An isoleucine stands out on a helical surface otherwise rich in glutamate, aspartate and glutamine, forming a nonpolar patch with nearby leucines. This site belongs to the target, a DUF2564 family protein from Anaerobacillus, and the binder is a 122-residue nanobody.

Target sequence: MGSIPVEQAMLAIQQAKVAIQQGLKRTDSEQFSAVEKQLQQALQIIDDAKQKSSANEGQLLEQANVAVLDTIEQLQQTKLPPNLQNG

Starting nanobody: QVQLQESGGGLVQPGGSLRLSCSASGSIFSDYYMGWYRQALGKQRELVANIKPNGRIYYIDSVKGRFTISRDNAKNMVYLQMNSLKPEDTAVYFCNALLVRSTGPSLLSHYWGQGTQVTVSS

Predicted structure:
Amino acid sequence: MGSIPVEQAMLAIQQAKVAIQQGLKRTDSEQFSAVEKQLQQALQIIDDAKQKSSANEGQLLEQANVAVLDTIEQLQQTKLPPNLQNG
Amino acid sequence: QVQLQESGGGLVQPGGSLRLSCSASGSIFSDYYMGWYRQALGKQRELVANIKPNGRIYYIDSVKGRFTISRDNAKNMVYLQMNSLKPEDTAVYFCNALLVRSTGPSLLSHYWGQGTQVTVSS
């Protein structure tokens, strides 16, 4: 009954993306830290699973890892609420 | 802390090849996730490839089979060999170092180079 590492990673990504879209700020330190922790844990879960994976499982884990890393980069860009009047 | 400098960009015809290099200075290089990102004009920066401290490699689907990331920890270098280049690969390519920690006030720290332009023009 264990969770599949890919599903766990996708949950962390979804939660981070929702928070970023809703205006997560670095100054919201508890929420930011929780999101950061979930993404860090997703990287570790994928890495551990990749060590044990077959070639087919490895491809899915690779796609999940790319998505997590891309989400982490998006998180780095959160500083203040998005300036919706940027133009 | 780590400082990154990219090189090897340029103008190339479709189907051509380029090799990007990234030199790193400062902190312990072998502990970092090293990666290449790219940003096309008017678009968000996207991951292209990443190589973890343990040597595992990840690519986005659109470059798999055409691009190869590698690292040389003794020389503090990361490379991106880009073959079979297409116009959609045109972008500024950035080297990235990501430090992942288990504890502390910041679990994820990014460092970026200044970027190198790759232009694939028919």

All structures and all gains or losses in binding here are computed, and none is confirmed by measurement. Numbering is sequential along each chain and follows no antibody scheme. Each candidate makes substitutions in the incumbent, the best nanobody so far, so a substituted residue is always the binder's.

## Candidate 1

Y58 in CDR2 rests against target E62 and N65, and L108 in CDR3 against target E36 and I72. Which is predicted to bind more tightly, Y58->K + L108->N or the starting design?

Result: The starting design. The candidate has no reliable pose, so its contacts are unknown. Both substitutions trade packing surface for polar groups, and either could be responsible.

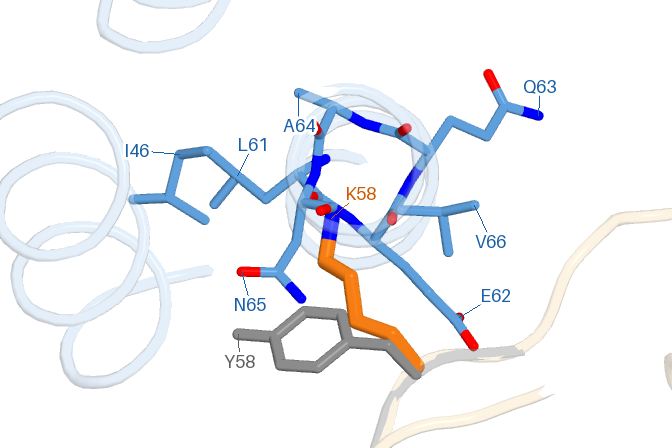
Y58->K is overlaid on the earlier pose near target E62, N65 and V66, with the old side chain gray, the new one orange and target residues blue. Throughout, dashed lines are the polar contacts of just the one model drawn; the description keeps to bonds found in a majority of the models.

## Candidate 2

Y33 in CDR1 touches target L43, while L107 in CDR3 lies against target E36 and K37, its backbone hydrogen-bonded to E36. Can Y33->K + L107->Q out-bind the incumbent in the prediction?

Result: No, it falls short. Its placement is uncertain, though a loss of nonpolar contact at either position is a plausible cause.

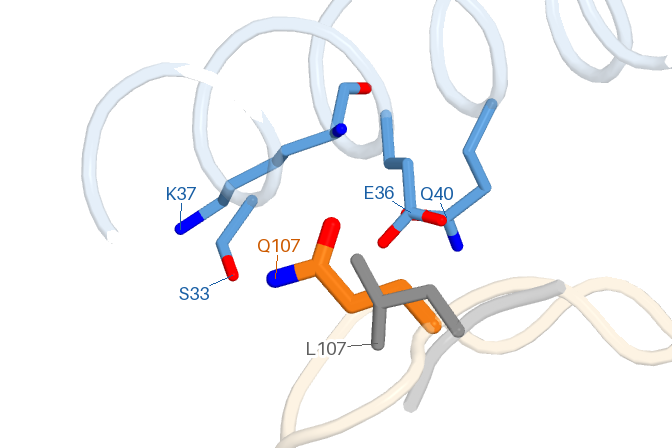
L107->Q is shown with target S33, E36, K37 and Q40.

## Candidate 3

Y58 meets target E62 and N65, whereas S106 in CDR3 only grazes target E36. Does Y58->R + S106->W make the modelled association less stable?

Result: Yes, it becomes less stable. Arginine could in principle pair with target E62, but no dependable pose emerges to show such a pairing or to explain the loss.

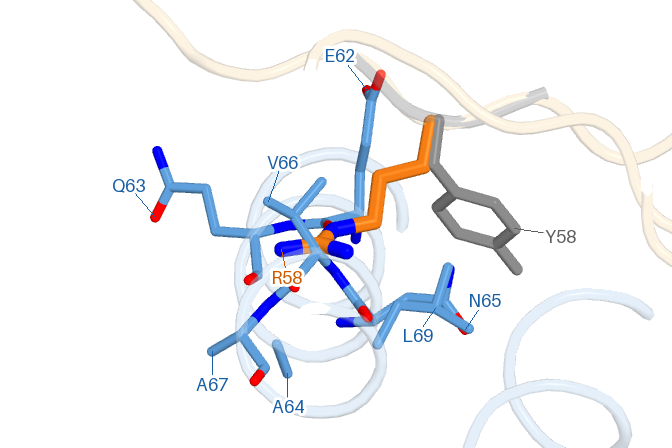
Y58->R is overlaid on the earlier pose beside target E62, N65 and V66.

## Candidate 4

Y33 leans on target L43, and L108 on target E36 and I72. Between Y33->A + L108->Y and the incumbent, which is expected to hold the target more tightly?

Result: The incumbent. The new contacts cannot be assigned. Alanine removes a ring at one position, and tyrosine may crowd the other.

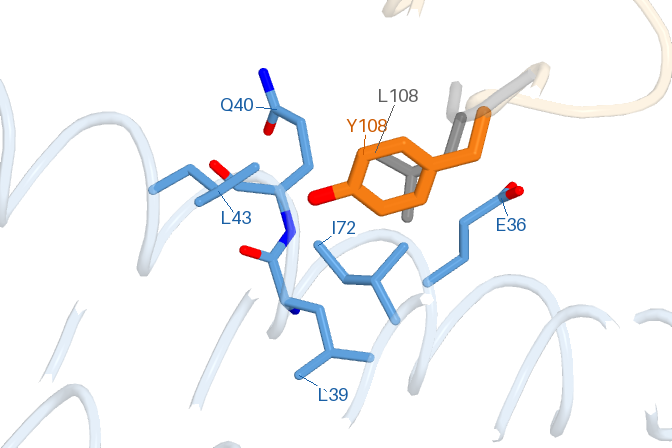
L108->Y is laid onto the earlier pose among target E36, L39, Q40, L43 and I72.

## Candidate 5

L108 reaches target E36 and I72. Can L108->V alone give tighter predicted binding than the incumbent?

Result: No, it falls short, and no trustworthy pose is found. Valine is still nonpolar but is shorter and branches closer to the backbone, which suggests that leucine's reach and shape matter here.

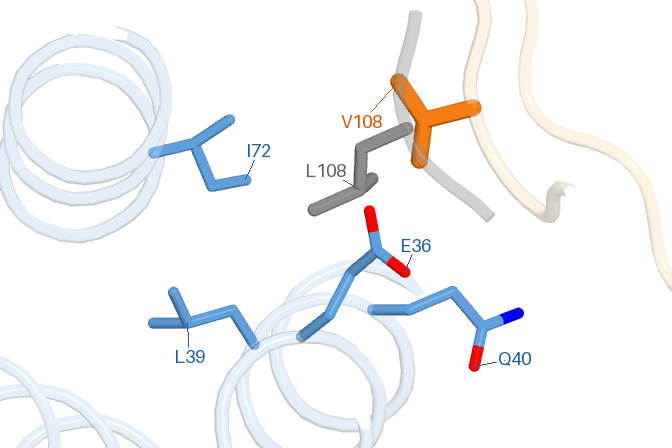
L108->V is laid onto the earlier pose near target E36, L39, Q40 and I72.

## Candidate 6

Y33 contacts target L43, and H110 in CDR3 sits against target I72 and Q76. Is Y33->R + H110->Y predicted to destabilize the association?

Result: Yes, the association becomes less stable. With the pose unresolved, the effect of the added charge cannot be separated from that of the larger ring.

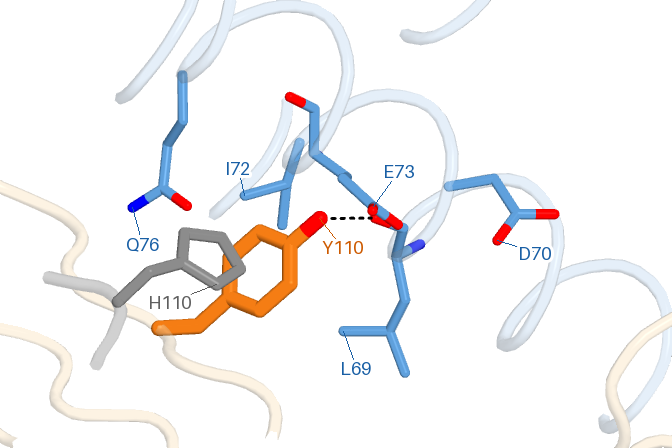
H110->Y appears beside target L69, I72, E73 and Q76.

## Candidate 7

The ring of Y58 lies along target E62 and N65, and S106 brushes target E36. Which has the tighter computed binding, Y58->N + S106->K or the incumbent?

Result: The incumbent. The candidate cannot be placed with confidence. Small, polar asparagine may give up useful packing, but the lysine could also contribute.

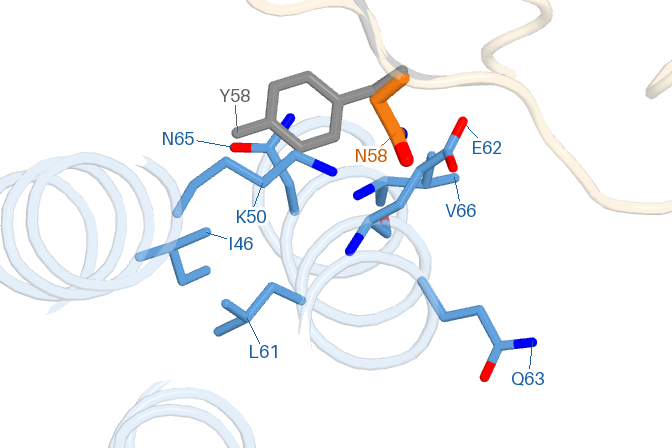
Y58->N is superimposed on the earlier pose near target K50, E62 and N65.

## Candidate 8

Y33 packs against target L43, while S106 scarcely reaches target E36. Can Y33->T + S106->K beat the incumbent's predicted binding?

Result: No, it falls short. There is no reliable pose to inspect. Any attraction between the lysine and target E36 seems insufficient to make this pair worthwhile.

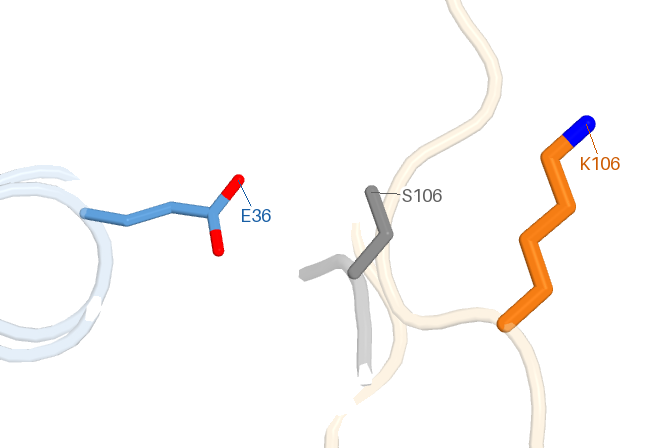
S106->K is superimposed on the earlier pose next to target E36.

## Candidate 9

H110 holds its polar ring against target I72 and Q76. Does H110->L make the modelled association less stable?

Result: No, it becomes far more stable, and this candidate is the new incumbent. L110 packs against target L69 and I72, and its backbone hydrogen-bonds to target Q76. Leucine probably suits this nonpolar patch better than histidine, whose ring nitrogens are costly to bury without partners.

The pose also shifts. Binder Y33 leaves target L43 for a hydrogen bond with D47. Binder Y37 leaves target E73 to rest on L69 and hydrogen-bond to N65, and binder R45 loses its salt bridge with target E73. Some of the gain may come from this reseating.

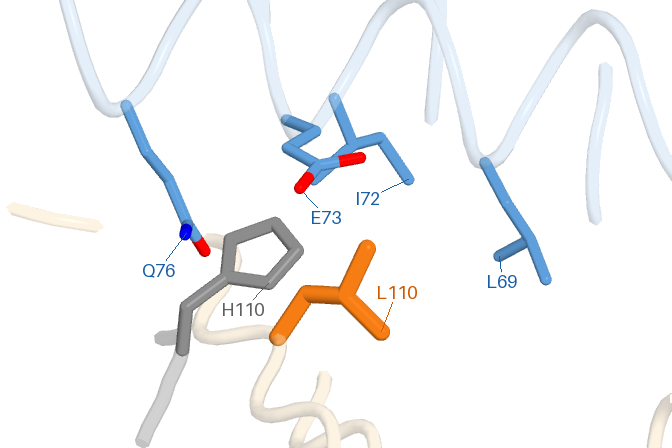
H110->L is shown with target L69, I72, E73 and Q76.

## Candidate 10

In the new pose, R56 in CDR2 touches target Q51, and L108 nestles among target E36, L39, Q40 and I72. Which is predicted to bind more tightly, R56->S + L108->A or the incumbent?

Result: The incumbent, by a wide margin. The candidate has no dependable pose. Shortening both side chains probably removes support from separate parts of the interface.

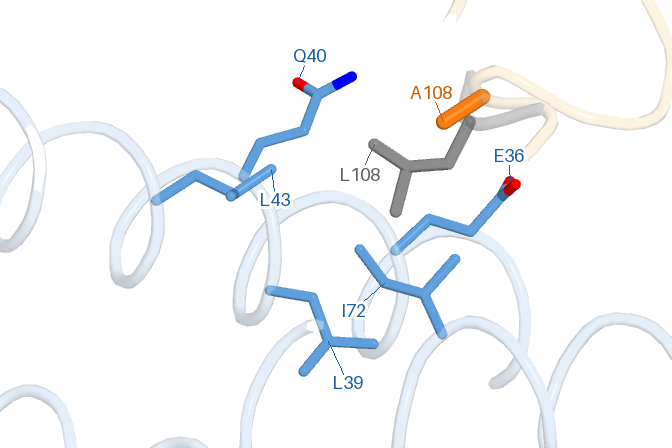
L108->A is overlaid on the earlier pose among target E36, L39, Q40 and I72.

## Candidate 11

Y33 now hydrogen-bonds to target D47, and S109 in CDR3 only skims target Q76. Can Y33->R + S109->E out-bind the incumbent in the prediction?

Result: Yes, it can, and both substitutions are carried forward. R33 forms a salt bridge with target D47, while E109 stays at the fringe of target Q76. Some packing disappears, including binder R56 on target Q51 and binder L98 on target L43.

The salt bridge is a plausible source of the gain, though neither substitution is tested alone. Y33->R also appears in the unsuccessful candidate 6, so its value may depend on the pose or the accompanying substitution.

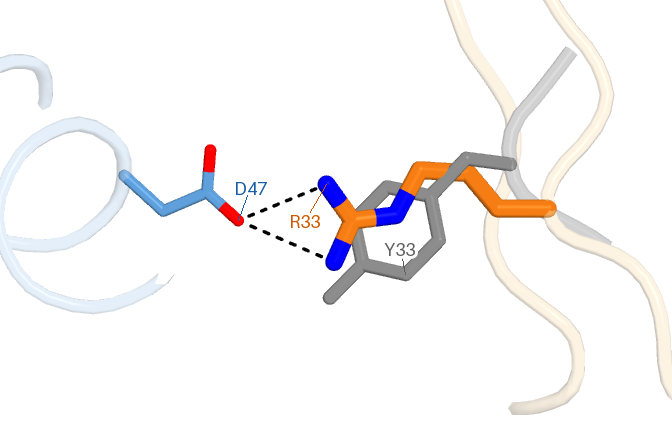
Y33->R is shown beside target D47.

## Candidate 12

Y58 rests on target K50 and hydrogen-bonds to target E62. L108 fills the space between target E36, L39, Q40 and I72, with a backbone hydrogen bond to E36. Is Y58->Q + L108->W expected to make the association less stable?

Result: Yes, far less stable. No convincing pose is found. Tryptophan may be too bulky for leucine's space, although the glutamine could share the blame.

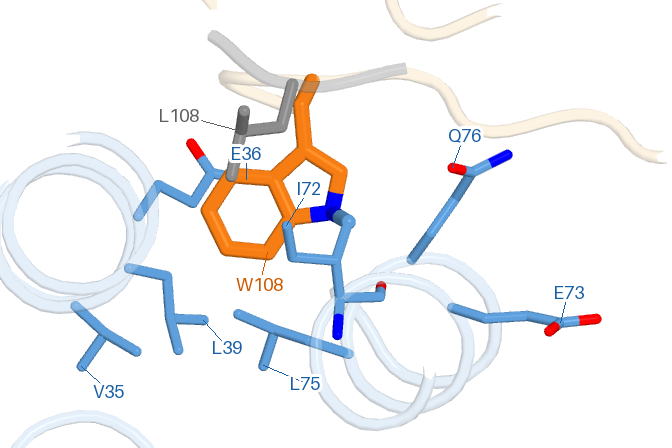
L108->W appears among target E36, L39, I72 and Q76.

## Candidate 13

L107 lies across target S33, E36 and K37, and its backbone hydrogen-bonds to target E36 and Q40. Which is modelled to bind more tightly, L107->Y or the incumbent?

Result: The incumbent. Y107 covers the same residues but loses the backbone bond to target Q40. Elsewhere, target E73 exchanges a hydrogen bond from binder W112 for a salt bridge from binder R45, and the backbone of binder P105 bonds to target S33. The ring may nudge the loop out of its preferred position, but these mixed changes do not settle the cause.

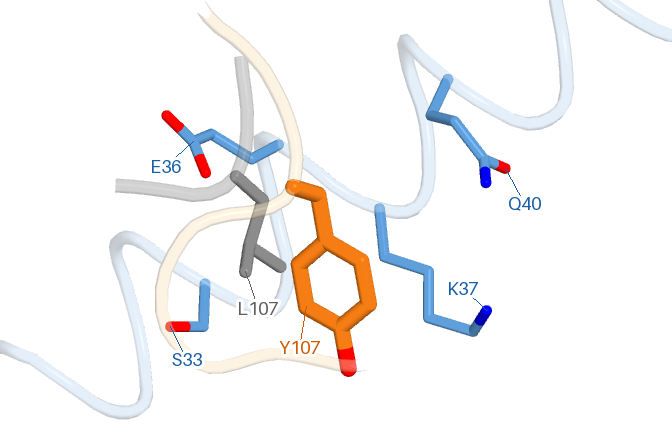
L107->Y is shown against target S33, E36, K37 and Q40.

## Candidate 14

Y58 contacts target K50 and E62, while L110 sits on target L69, I72 and E73 with a backbone bond to Q76. Can Y58->W + L110->W surpass the incumbent's predicted binding?

Result: No, it falls far short. The pose shifts, with W58 against target E62 and V66. W110 still covers its patch but lacks the backbone bond. Binder Y37 loses its hydrogen bond to target N65 and its packing on L69, and binder L107 loses its bond to target Q40. One or both large rings probably push the surfaces out of register.

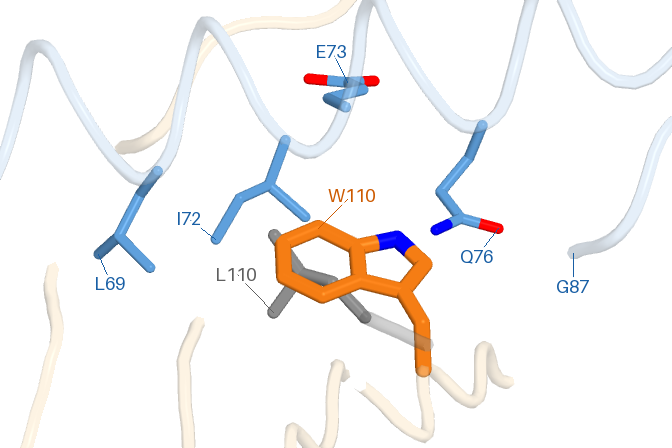
L110->W appears with target L69, I72, E73 and Q76.

## Candidate 15

K52 in CDR2 forms a salt bridge with target D47, and Y58 touches target K50 while hydrogen-bonding to E62. Does K52->L + Y58->L make the computed association less stable?

Result: No, it becomes more stable, and both leucines join the incumbent. L52 hardly reaches target D47, while L58 settles against target D47 and Q51. Binder R33 gains packing on target L43, and binder Y37 on target N65 and V66.

Because R33 already pairs with target D47, the lysine may be dispensable, and closer packing may outweigh the lost polar bonds. Neither leucine can be credited separately.

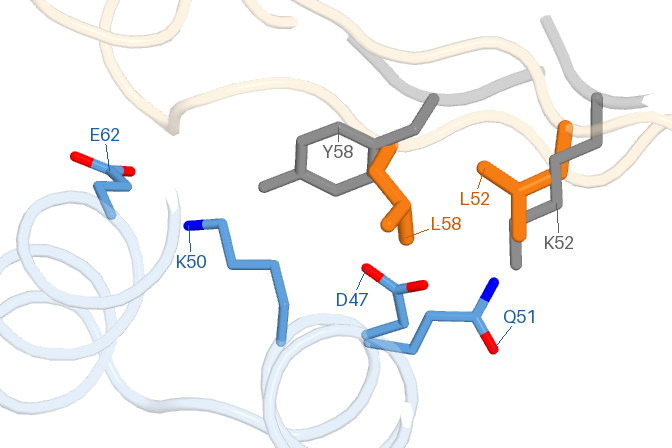
K52->L + Y58->L is shown with target D47, K50, Q51 and E62.

## Candidate 16

L107 covers target S33, E36 and K37, with backbone bonds to target E36 and Q40. Between L107->K and the incumbent, which is expected to bind more tightly?

Result: The incumbent. K107 keeps the backbone bonds and hydrogen-bonds to target S33, but it no longer packs against S33 or K37 and makes no salt bridge with E36. Binder L58 also slips off target Q51. Reduced packing, perhaps with repulsion from target K37, is the likely cost.

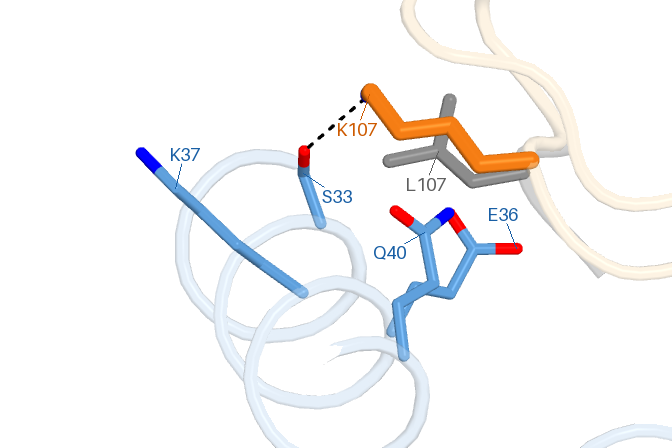
L107->K appears beside target S33, E36, K37 and Q40.

## Candidate 17

L58 rests on target D47 and Q51, and L108 is surrounded by target E36, L39, Q40 and I72. Can L58->M + L108->A out-bind the incumbent in the model?

Result: No, it falls short. M58 touches target D47 and K50. A108 keeps the backbone bond to target E36 but none of the packing, and binder W112 stops packing against target E73. The space vacated at position 108 is a likely cause, though methionine's effect is not isolated.

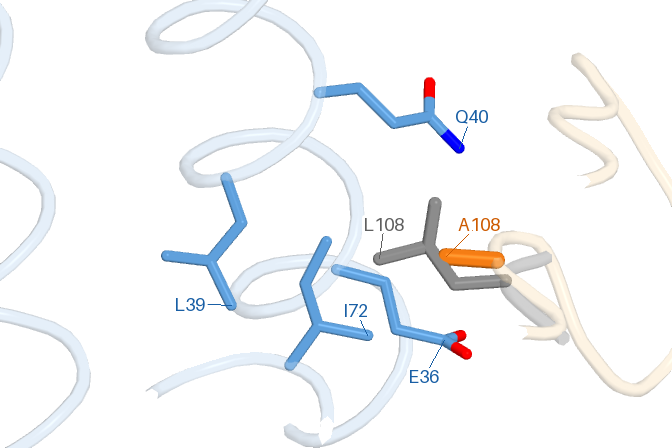
L108->A is shown among target E36, L39, Q40 and I72.

## Candidate 18

L108 bonds to target E36 through its backbone and tucks its side chain between target E36, L39, Q40 and I72. Is L108->S predicted to make the association less stable?

Result: Yes, far less stable. S108 keeps that bond and adds hydrogen bonds to target Q40 and, through its backbone, Q76. However, the packing vanishes, and binder R45 loses salt bridges with target D70 and E73. Hydrogen bonds that water could also supply seem a poor exchange for a buried leucine.

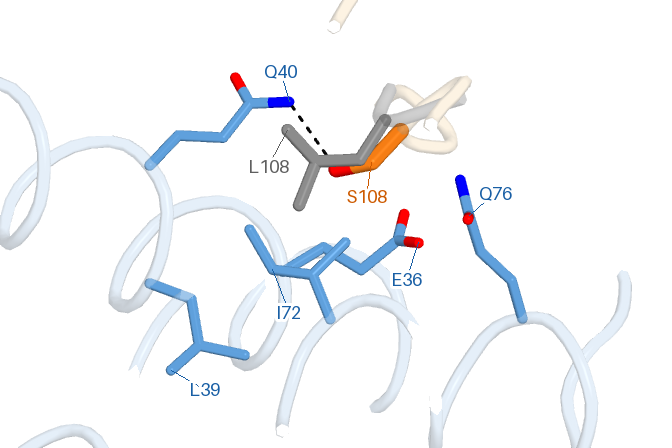
L108->S appears with target E36, L39, Q40, I72 and Q76.

## Candidate 19

L58 meets target D47 and Q51, and L110 lies on target L69, I72 and E73, its backbone bonded to Q76. Which has the tighter predicted binding, L58->V + L110->F or the incumbent?

Result: The incumbent, by far. V58 touches target K50 instead, while F110 retains leucine's contacts. The backbone of binder L108 gains a bond to target K79, but target N65 loses packing from binder Y37 and L47 and a hydrogen bond from binder N50. The shorter valine, the larger ring or both may unsettle the fit around N65.

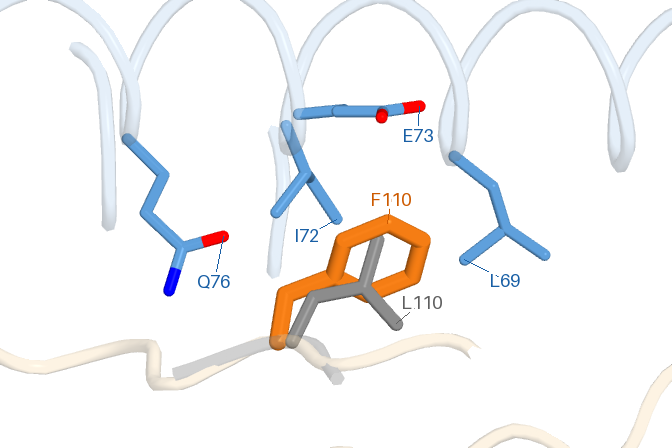
L110->F is shown against target L69, I72, E73 and Q76.

## The resulting nanobody

The best design is candidate 15, which carries Y33->R + K52->L + Y58->L + S109->E + H110->L. It is predicted to bind far better than the start, and its interface is modelled with confidence.

Final nanobody: QVQLQESGGGLVQPGGSLRLSCSASGSIFSDYRMGWYRQALGKQRELVANILPNGRILYIDSVKGRFTISRDNAKNMVYLQMNSLKPEDTAVYFCNALLVRSTGPSLLELYWGQGTQVTVSS

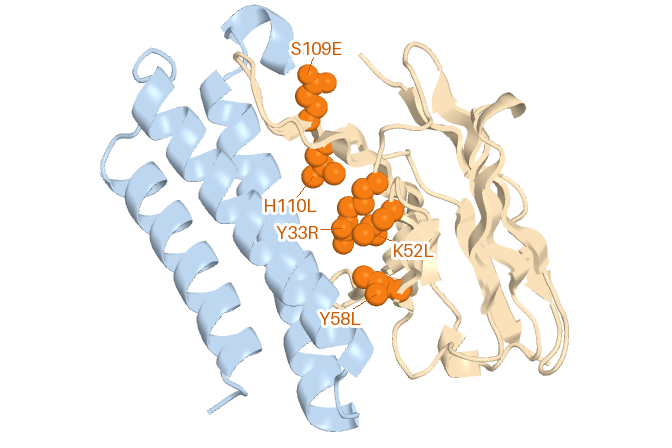
The whole final complex shows the target in pale blue and the binder in pale orange, with side chains that differ from the start as orange spheres.

## What this target wants

The predictions favor leucines in CDR3. Binder L110 covers target L69 and I72, binder L108 fits between target E36, L39, Q40 and I72, and binder L107 lies across target S33, E36 and K37. Backbone hydrogen bonds to target E36, Q40 and Q76 hold this loop in place.

Around that core, the favored design pairs arginines with acids: binder R33 with target D47, binder R56 with target D48, and binder R45 with target D70 and E73. The framework aromatics Y37 and W112 both cover target L69. Leucines at binder positions 52 and 58 are favored as a pair, while E109 has no demonstrated role of its own.

The predictions disfavor shortening binder L108 or making it polar, and replacing L107 with tyrosine or lysine. Every candidate that introduces an aromatic ring at 108 or 110 also loses, although each carries a second substitution. At these positions, the safest choice is a side chain of leucine's size and shape, with no packing traded away for an extra hydrogen bond.